# Side-chain swaps in a nanobody against ribosomal protein bS16

The target is bS16, a small ribosomal subunit protein from Chitinophagaceae, and the binder is a 113-residue nanobody. Every structure here, like every reported shift in binding, is a computational estimate rather than a measurement.

Target sequence: MPVKIRLQRHGSKKRPFYFIVVADARSPRDGKFIQKLGTYNPLTVPATIQLDRQKALDWLHKGAQPTDTVRRILSYKGVLYLKHLLRGVKLGLFDEATAMEKFQKWHAEHEVQVKKRQETNARERRPRRGGAGAPPVRPRRGE

Starting design: DVQLQASGGGSVQAGGSLRLSCVASQNVSSFYTMGWYRQVPGSQRERVALIFFTETFYAGSVEGRFTISRDNAKNSIYLQMNNLKPEDSAVYYCRAFYNGFYWGQGTQVTVSS

The two are predicted to dock like this:
Amino acid sequence: MPVKIRLQRHGSKKRPFYFIVVADARSPRDGKFIQKLGTYNPLTVPATIQLDRQKALDWLHKGAQPTDTVRRILSYKGVLYLKHLLRGVKLGLFDEATAMEKFQKWHAEHEVQVKKRQETNARERRPRRGGAGAPPVRPRRGE
Amino acid sequence: DVQLQASGGGSVQAGGSLRLSCVASQNVSSFYTMGWYRQVPGSQRERVALIFFTETFYAGSVEGRFTISRDNAKNSIYLQMNNLKPEDSAVYYCRAFYNGFYWGQGTQVTVSS
Repeated sequence: MPVKIRLQRHGSKKRPFYFIVVADARSPRDGKFIQKLGTYNPLTVPATIQLDRQKALDWLHKGAQPTDTVRRILSYKGVLYLKHLLRGVKLGLFDEATAMEKFQKWHAEHEVQVKKRQETNARERRPRRGGAGAPPVRPRRGE
Repeated sequence: DVQLQASGGGSVQAGGSLRLSCVASQNVSSFYTMGWYRQVPGSQRERVALIFFTETFYAGSVEGRFTISRDNAKNSIYLQMNNLKPEDSAVYYCRAFYNGFYWGQGTQVTVSS
């Protein structure tokens, strides 16, 4: 039976929180697992993902099968890109120094996009100030 | 900052063995890459052995004779060097990548005929 990488539900009925886990495919979804790789909190905006990229990649190389949702998480966190870079080094297309420079560039751009989403969400979801009817203040151009 | 301390160099006759050690100031399981390089005077450093995630890579001149490994419990990276030849004489350096590349100080290996 294959090993899966999947989400394990935690938290309360209306406030889900997930572990990202490696488990035997025969194990119940929310039962025993082999190793925890991280967490996924869908209730934050944007969703919060903590993931050990090295352990995730190691398990993928061992043949662990991610669910569709976990695959999207792995792509978002750059694990699938790291797998691509490792293949490039194995094939002699570039050395490991170049591979890690490529990953650093990807990661820096990724962090810029995450900050943009956080700032946009904070502006659109500003809490009310001082009671009813206070409109949001929008900065003028060039401020 | 990552600090790396290389040790284990010395003098040995051809055919002998040495084990190099590199102790890190941080957990070596967090490094994406770690490896050993060597340099003879007048030449650039050359890669000898590398761990890149779960894969190892060796220079052709040392394949089958050298083995790179890590020990997470001791925060250490090793290079086991067997069947040493005079052409293996060099200063050996460890290197790791965490949030950038970091080098250890060199350790001299001398192989006499």

Numbering runs sequentially along each chain, not by an antibody scheme. The starting design sits against target helices. Its CDR2 residues Phe52, Phe53 and Phe57 cover a hydrophobic patch that includes target Leu57, Leu82, Leu86 and Val89, while CDR1 and CDR3 meet around target Met100. Binder Tyr37, Arg47 and Arg95 make polar contacts with target Glu96.

Each candidate makes its swaps in the parent, the best nanobody so far.

## Candidate 1

The swaps are tyrosine 32 to glutamine in CDR1 and phenylalanine 52 to histidine in CDR2. Tyr32 rests on target Gln54, Met100 and Phe103, and Phe52 on target Leu86, Val89, Glu96, Ala99 and Met100.

This binder should hold the target less avidly than the parent. No reliable pose emerges, but both swaps add polarity, which may suit these largely greasy surfaces poorly.

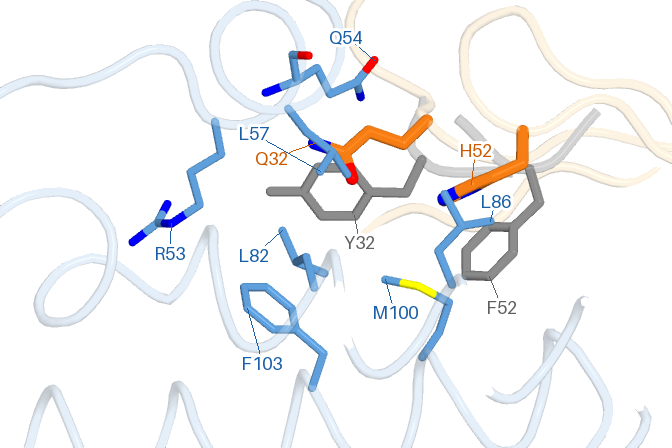
Tyrosine 32 to glutamine and phenylalanine 52 to histidine, overlaid on the parent's pose near target Leu86, Met100 and Phe103, with old side chains gray, new ones orange and target residues blue. Only one of the repeated predictions is pictured each time, with dashes for its possible hydrogen bonds; some don't hold up in repeat predictions, and the text doesn't count them.

## Candidate 2

Threonine 33 to histidine changes a CDR1 residue touching target Glu96 and Met100. Asparagine 99 to isoleucine changes a CDR3 residue with a backbone hydrogen bond to target Gln104.

Introducing both lowers predicted affinity. The pose is uncertain, and neither swap can be singled out.

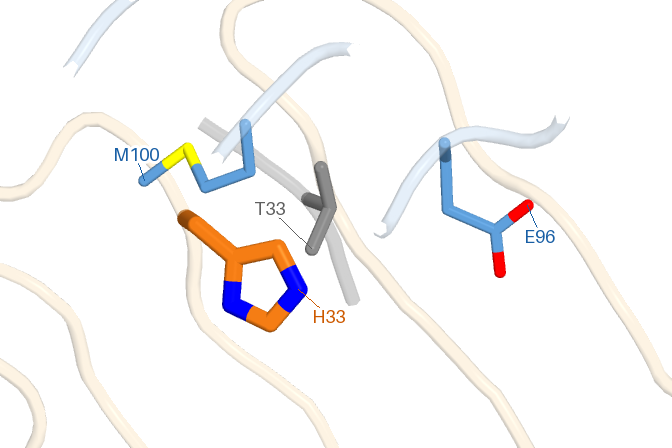
Threonine 33 to histidine, beside target Glu96 and Met100.

## Candidate 3

Phenylalanine 31 to glutamine accompanies phenylalanine 52 to valine. Phe31, in CDR1, has a backbone hydrogen bond to target Gln54, while Phe52 spans target Leu86, Val89 and Met100.

The pair is flagged as probably looser than the parent. The new contacts are unresolved, though valine may be too small to replace the ring at 52.

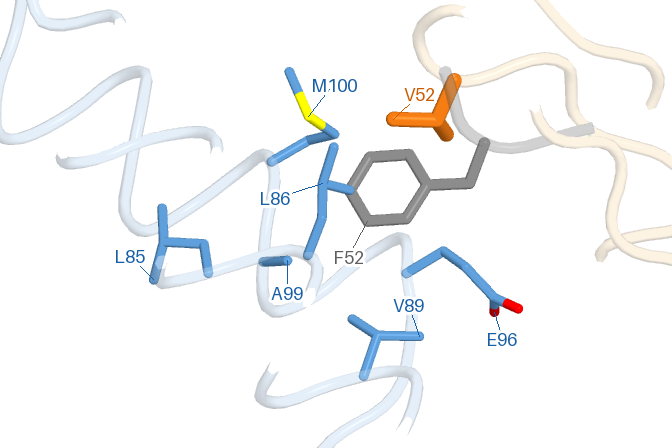
Phenylalanine 52 to valine, among target Leu86, Val89, Ala99 and Met100.

## Candidate 4

Serine 30 to arginine and tyrosine 32 to phenylalanine both fall in CDR1. Ser30 makes a backbone hydrogen bond to target Gln54, and Tyr32 lies against target Gln54, Met100 and Phe103.

With these in place, modelled binding is weaker than the parent's. Without a dependable pose, arginine's bulk and the missing hydroxyl both remain possible causes.

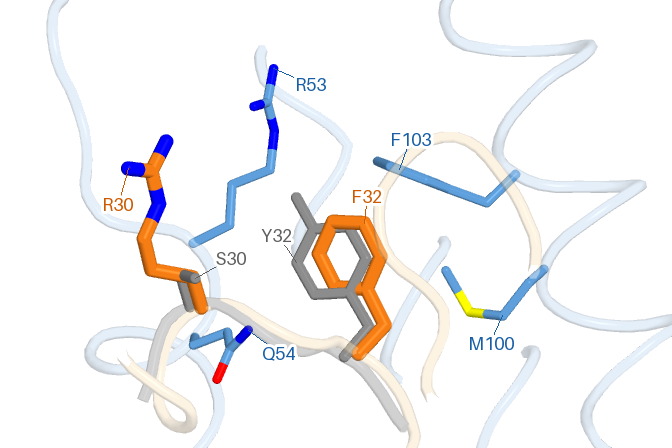
Serine 30 to arginine and tyrosine 32 to phenylalanine, overlaid on the parent's pose near target Arg53, Gln54 and Phe103.

## Candidate 5

CDR2 takes glutamate 55 to glycine and phenylalanine 57 to leucine. Glu55 touches target Leu86 and forms a salt bridge with target Lys90, while Phe57 covers target Val89 and Lys90.

The double mutant should bind less avidly than the parent. Its placement is unclear, but glycine cannot form the salt bridge, which plausibly contributes.

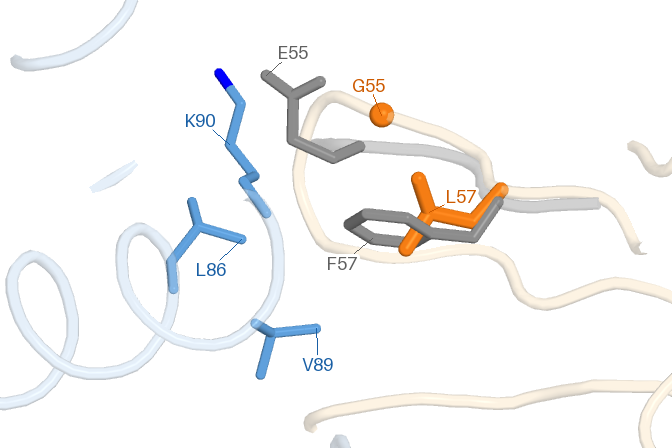
Glutamate 55 to glycine and phenylalanine 57 to leucine, overlaid on the parent's pose near target Leu86, Val89 and Lys90.

## Candidate 6

Phenylalanine 31 to asparagine comes alone, at the residue with a backbone hydrogen bond to target Gln54.

The binder with this swap is expected to bind less avidly than the parent. It has no convincing pose, and a backbone contact does not explain why the side chain matters.

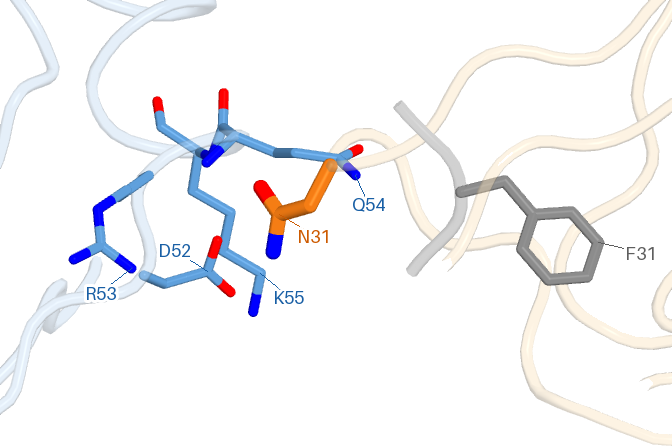
Phenylalanine 31 to asparagine, overlaid on the parent's pose near target Arg53 and Gln54.

## Candidate 7

Phenylalanine 52 to tyrosine adds a hydroxyl to the ring lying among target Leu86, Val89 and Ala99. Glycine 100 to alanine enlarges a CDR3 residue that only grazes target Gln104.

Introducing the two reduces computed affinity. The geometry is unsettled, though the hydroxyl may be hard to bury in this patch.

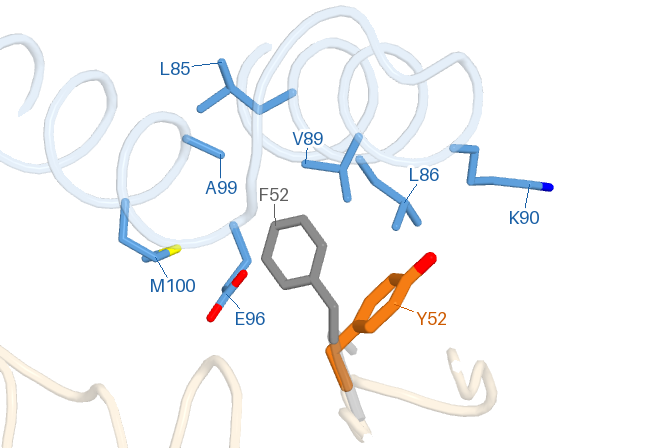
Phenylalanine 52 to tyrosine, overlaid on the parent's pose near target Leu86, Val89 and Ala99.

## Candidate 8

Phenylalanine 31 to leucine keeps a hydrophobic side chain on the residue whose backbone bonds to target Gln54.

The prediction flags it as probably looser than the parent. No trustworthy pose shows why, but hydrophobicity alone seems not to replace phenylalanine in this parent.

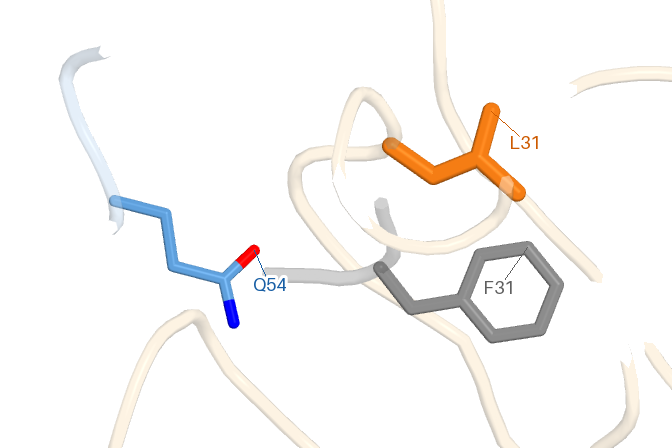
Phenylalanine 31 to leucine, beside target Gln54.

## Candidate 9

The CDR2 swaps are threonine 54 to asparagine and phenylalanine 57 to aspartate. Thr54 touches target Asp58 and hydrogen-bonds to target His61, while Phe57 leans on target Val89 and Lys90.

With both in place, predicted binding is weaker than the parent's. Contacts cannot be assigned, but a carboxylate is probably a poor cover for target Val89.

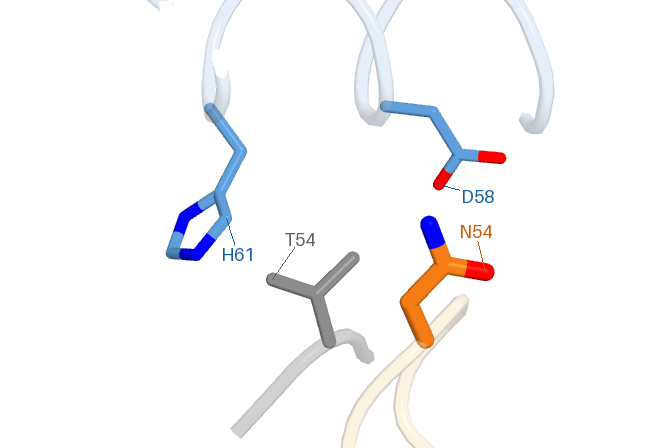
Threonine 54 to asparagine, beside target Asp58 and His61.

## Candidate 10

Phenylalanine 53 to leucine replaces a CDR2 ring that sits against target Gln54, Leu57 and Leu82.

This mutant should bind far more avidly than the parent, and it becomes the new parent. Leu53 nestles among target Leu57, Leu82 and Leu86. Binder Tyr32 now also reaches target Leu82, and binder Thr54 reaches target Leu57. The smaller side chain probably fits the leucine cluster better and lets its neighbours close in.

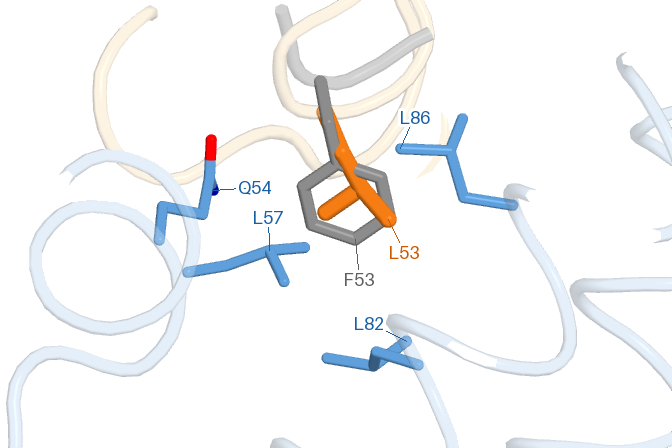
Phenylalanine 53 to leucine, among target Gln54, Leu57, Leu82 and Leu86.

## Candidate 11

The swap is tyrosine 32 to asparagine. In this parent, Tyr32 hydrogen-bonds to target Arg53 and contacts target Gln54, Leu82, Met100 and Phe103.

The resulting binder should bind far less avidly than the parent. It cannot be placed reliably, and a short polar amide presumably fails to span what the ring covers.

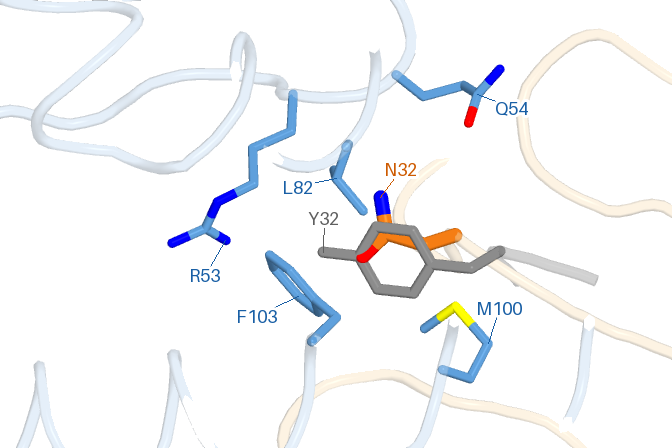
Tyrosine 32 to asparagine, near target Arg53, Leu82, Met100 and Phe103.

## Candidate 12

Threonine 33 to serine comes with threonine 54 to glycine. Thr33 now touches target Met100, and Thr54 touches target Leu57, Asp58 and His61.

Introducing the pair raises predicted affinity, and both swaps carry forward. Ser33 contacts and hydrogen-bonds to target Glu96, while Gly54 has no lasting contact. Either the new bond or added room beside binder Leu53 could be responsible.

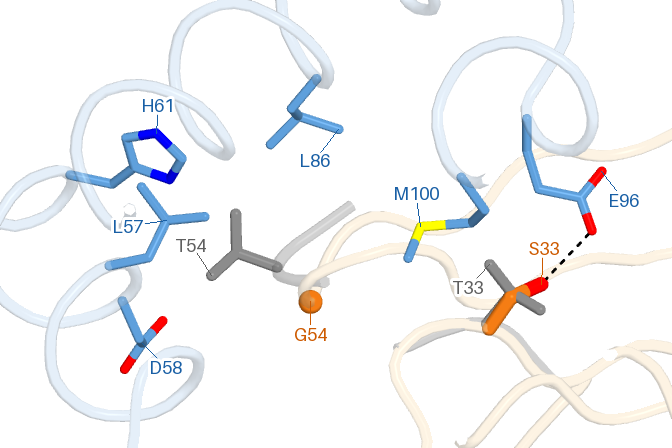
Threonine 33 to serine and threonine 54 to glycine, with target Asp58, His61, Glu96 and Met100.

## Candidate 13

Leucine 53 to valine shortens the side chain lying among target Leu57, Leu82 and Leu86.

This one is flagged as probably far looser than the parent in the prediction. Val53 meets the same leucines, but the pose shifts. Binder Tyr32 trades target Gln54 and Met100 for Arg53, and binder Ser33 gains target Met100 but loses its hydrogen bond to target Glu96. Valine's shorter reach may pull the nanobody out of register.

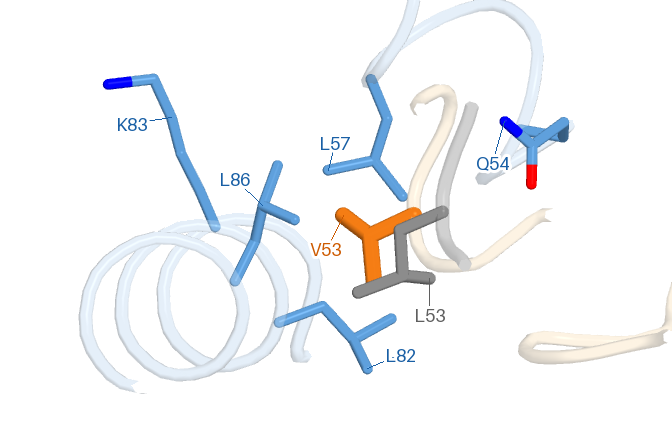
Leucine 53 to valine, among target Leu57, Leu82 and Leu86.

## Candidate 14

Serine 33 to asparagine joins phenylalanine 57 to methionine. Ser33 bonds to target Glu96, and Phe57 covers target Leu86, Val89 and Lys90.

With these in place, computed binding is much weaker than the parent's. Asn33 touches target Met100 instead, Met57 merely brushes target Val89, and binder Phe31 loses its backbone bond to target Gln54. Lost packing and lost hydrogen bonds may both count.

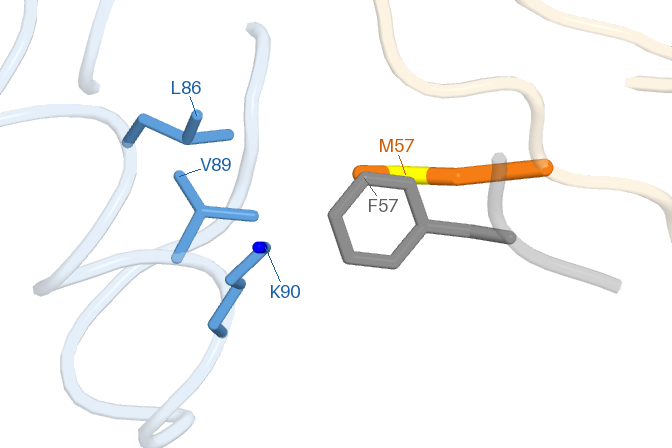
Phenylalanine 57 to methionine, beside target Leu86, Val89 and Lys90.

## Candidate 15

The swaps are phenylalanine 31 to methionine and tyrosine 32 to asparagine. Phe31 has its backbone bond to target Gln54, and Tyr32 meets target Gln54, Leu82, Met100 and Phe103.

The mutant should bind less avidly than the parent. Met31 makes no stable contact, Asn32 retains only target Met100, and binder Ser33 loses its bond to target Glu96. Given candidate 11, the missing tyrosine is a likely contributor.

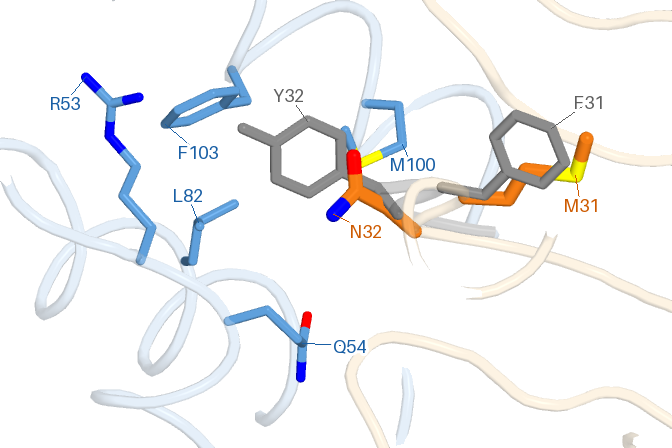
Phenylalanine 31 to methionine and tyrosine 32 to asparagine, near target Gln54, Leu82, Met100 and Phe103.

## Candidate 16

Phenylalanine 31 to threonine is paired with phenylalanine 97 to tryptophan. Phe31 bonds through the backbone to target Gln54, while Phe97, in CDR3, rests on target Met100 and Gln104.

The binder with both should bind more avidly than the parent, and replaces it. Trp97 keeps the same partners, while Thr31 has no persistent contact. The hydrogen bonds from binder Ser33 to target Glu96 and from binder Asn99 to target Gln104 also disappear. The broader indole may pack well enough to outweigh these losses, though neither swap is tested alone.

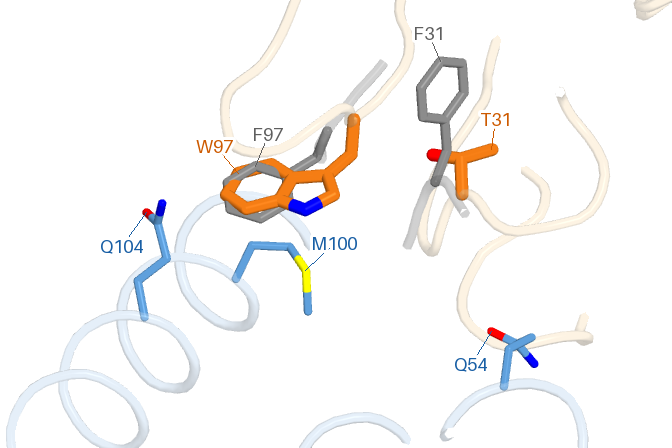
Phenylalanine 31 to threonine and phenylalanine 97 to tryptophan, with target Gln54, Met100 and Gln104.

## Candidate 17

Tyrosine 32 to methionine puts a flexible chain where the ring contacts target Leu82, Met100 and Phe103.

Introducing it lowers expected affinity. Met32 touches the same residues, so contacts alone do not explain the drop. A rigid, flat ring may fill the space better.

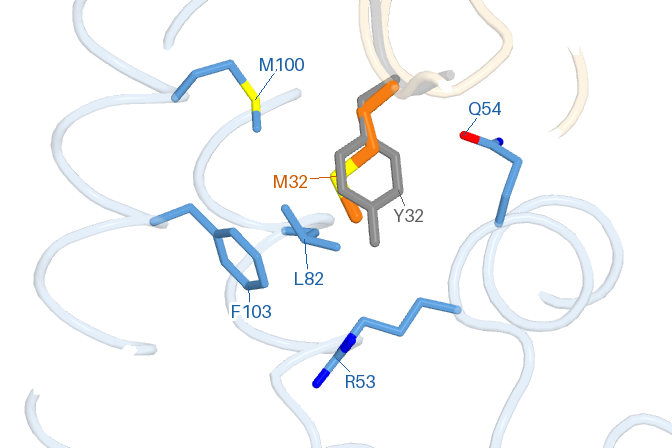
Tyrosine 32 to methionine, near target Leu82, Met100 and Phe103.

## Candidate 18

CDR2 takes leucine 50 to serine and glycine 54 to aspartate. Leu50 lies against target Glu96, and Gly54 scarcely reaches target Gln54 and Asp58.

With both in place, modelled binding is weaker than the parent's. Ser50 hydrogen-bonds to target Glu96, and Asp54 presses against target Gln54 and Asp58. Repulsion between the aspartates is a plausible cost, as is losing leucine's packing.

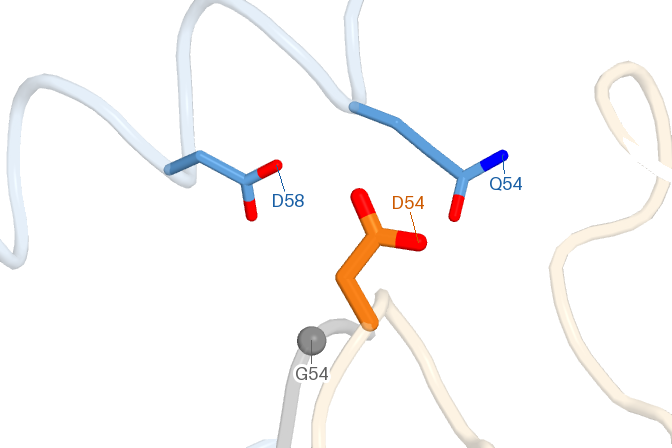
Glycine 54 to aspartate, beside target Gln54 and Asp58.

## The final design

Candidate 16 is the best overall, with a confidently modelled interface and far stronger predicted binding than the start. It carries phenylalanine 31 to threonine, threonine 33 to serine, phenylalanine 53 to leucine, threonine 54 to glycine and phenylalanine 97 to tryptophan.

Final sequence: DVQLQASGGGSVQAGGSLRLSCVASQNVSSTYSMGWYRQVPGSQRERVALIFLGETFYAGSVEGRFTISRDNAKNSIYLQMNNLKPEDSAVYYCRAWYNGFYWGQGTQVTVSS

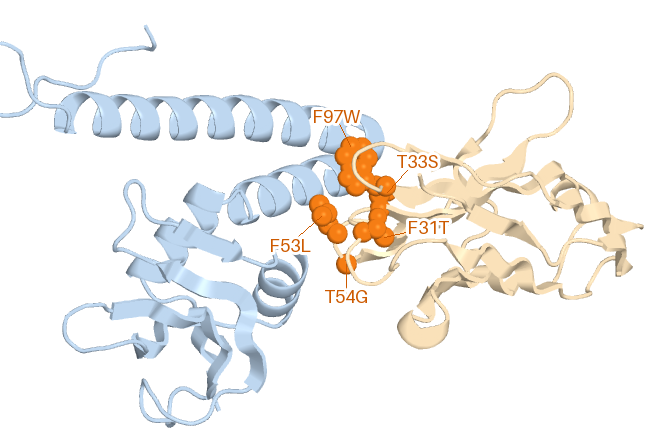
The whole final complex, with the target pale blue, the binder pale orange and side chains that differ from the start as orange spheres.

## What this target wants

The predictions favor well-fitted hydrophobic side chains. The clearest case is binder position 53, where leucine suits target Leu57, Leu82 and Leu86 far better than phenylalanine or valine. They also favor aromatic rings nearby: Tyr32 on target Leu82, Met100 and Phe103, Phe52 and Phe57 around target Leu86 and Val89, and Trp97 on target Met100 and Gln104. Of those rings, only Tyr32 is tested by single swaps.

Polar anchors persist in the final model, where binder Tyr37, Arg47 and Arg95, none of them varied, engage target Glu96, and binder Glu55 pairs with target Lys90. Backbone hydrogen bonds to target Gln54 and Gln104 appear expendable.

Small residues at binder positions 33 and 54 are favored as a pair. The predictions argue against shrinking the rings at 32, 52 and 57 or replacing them with polar groups and, more tentatively, against placing an acid beside target Asp58.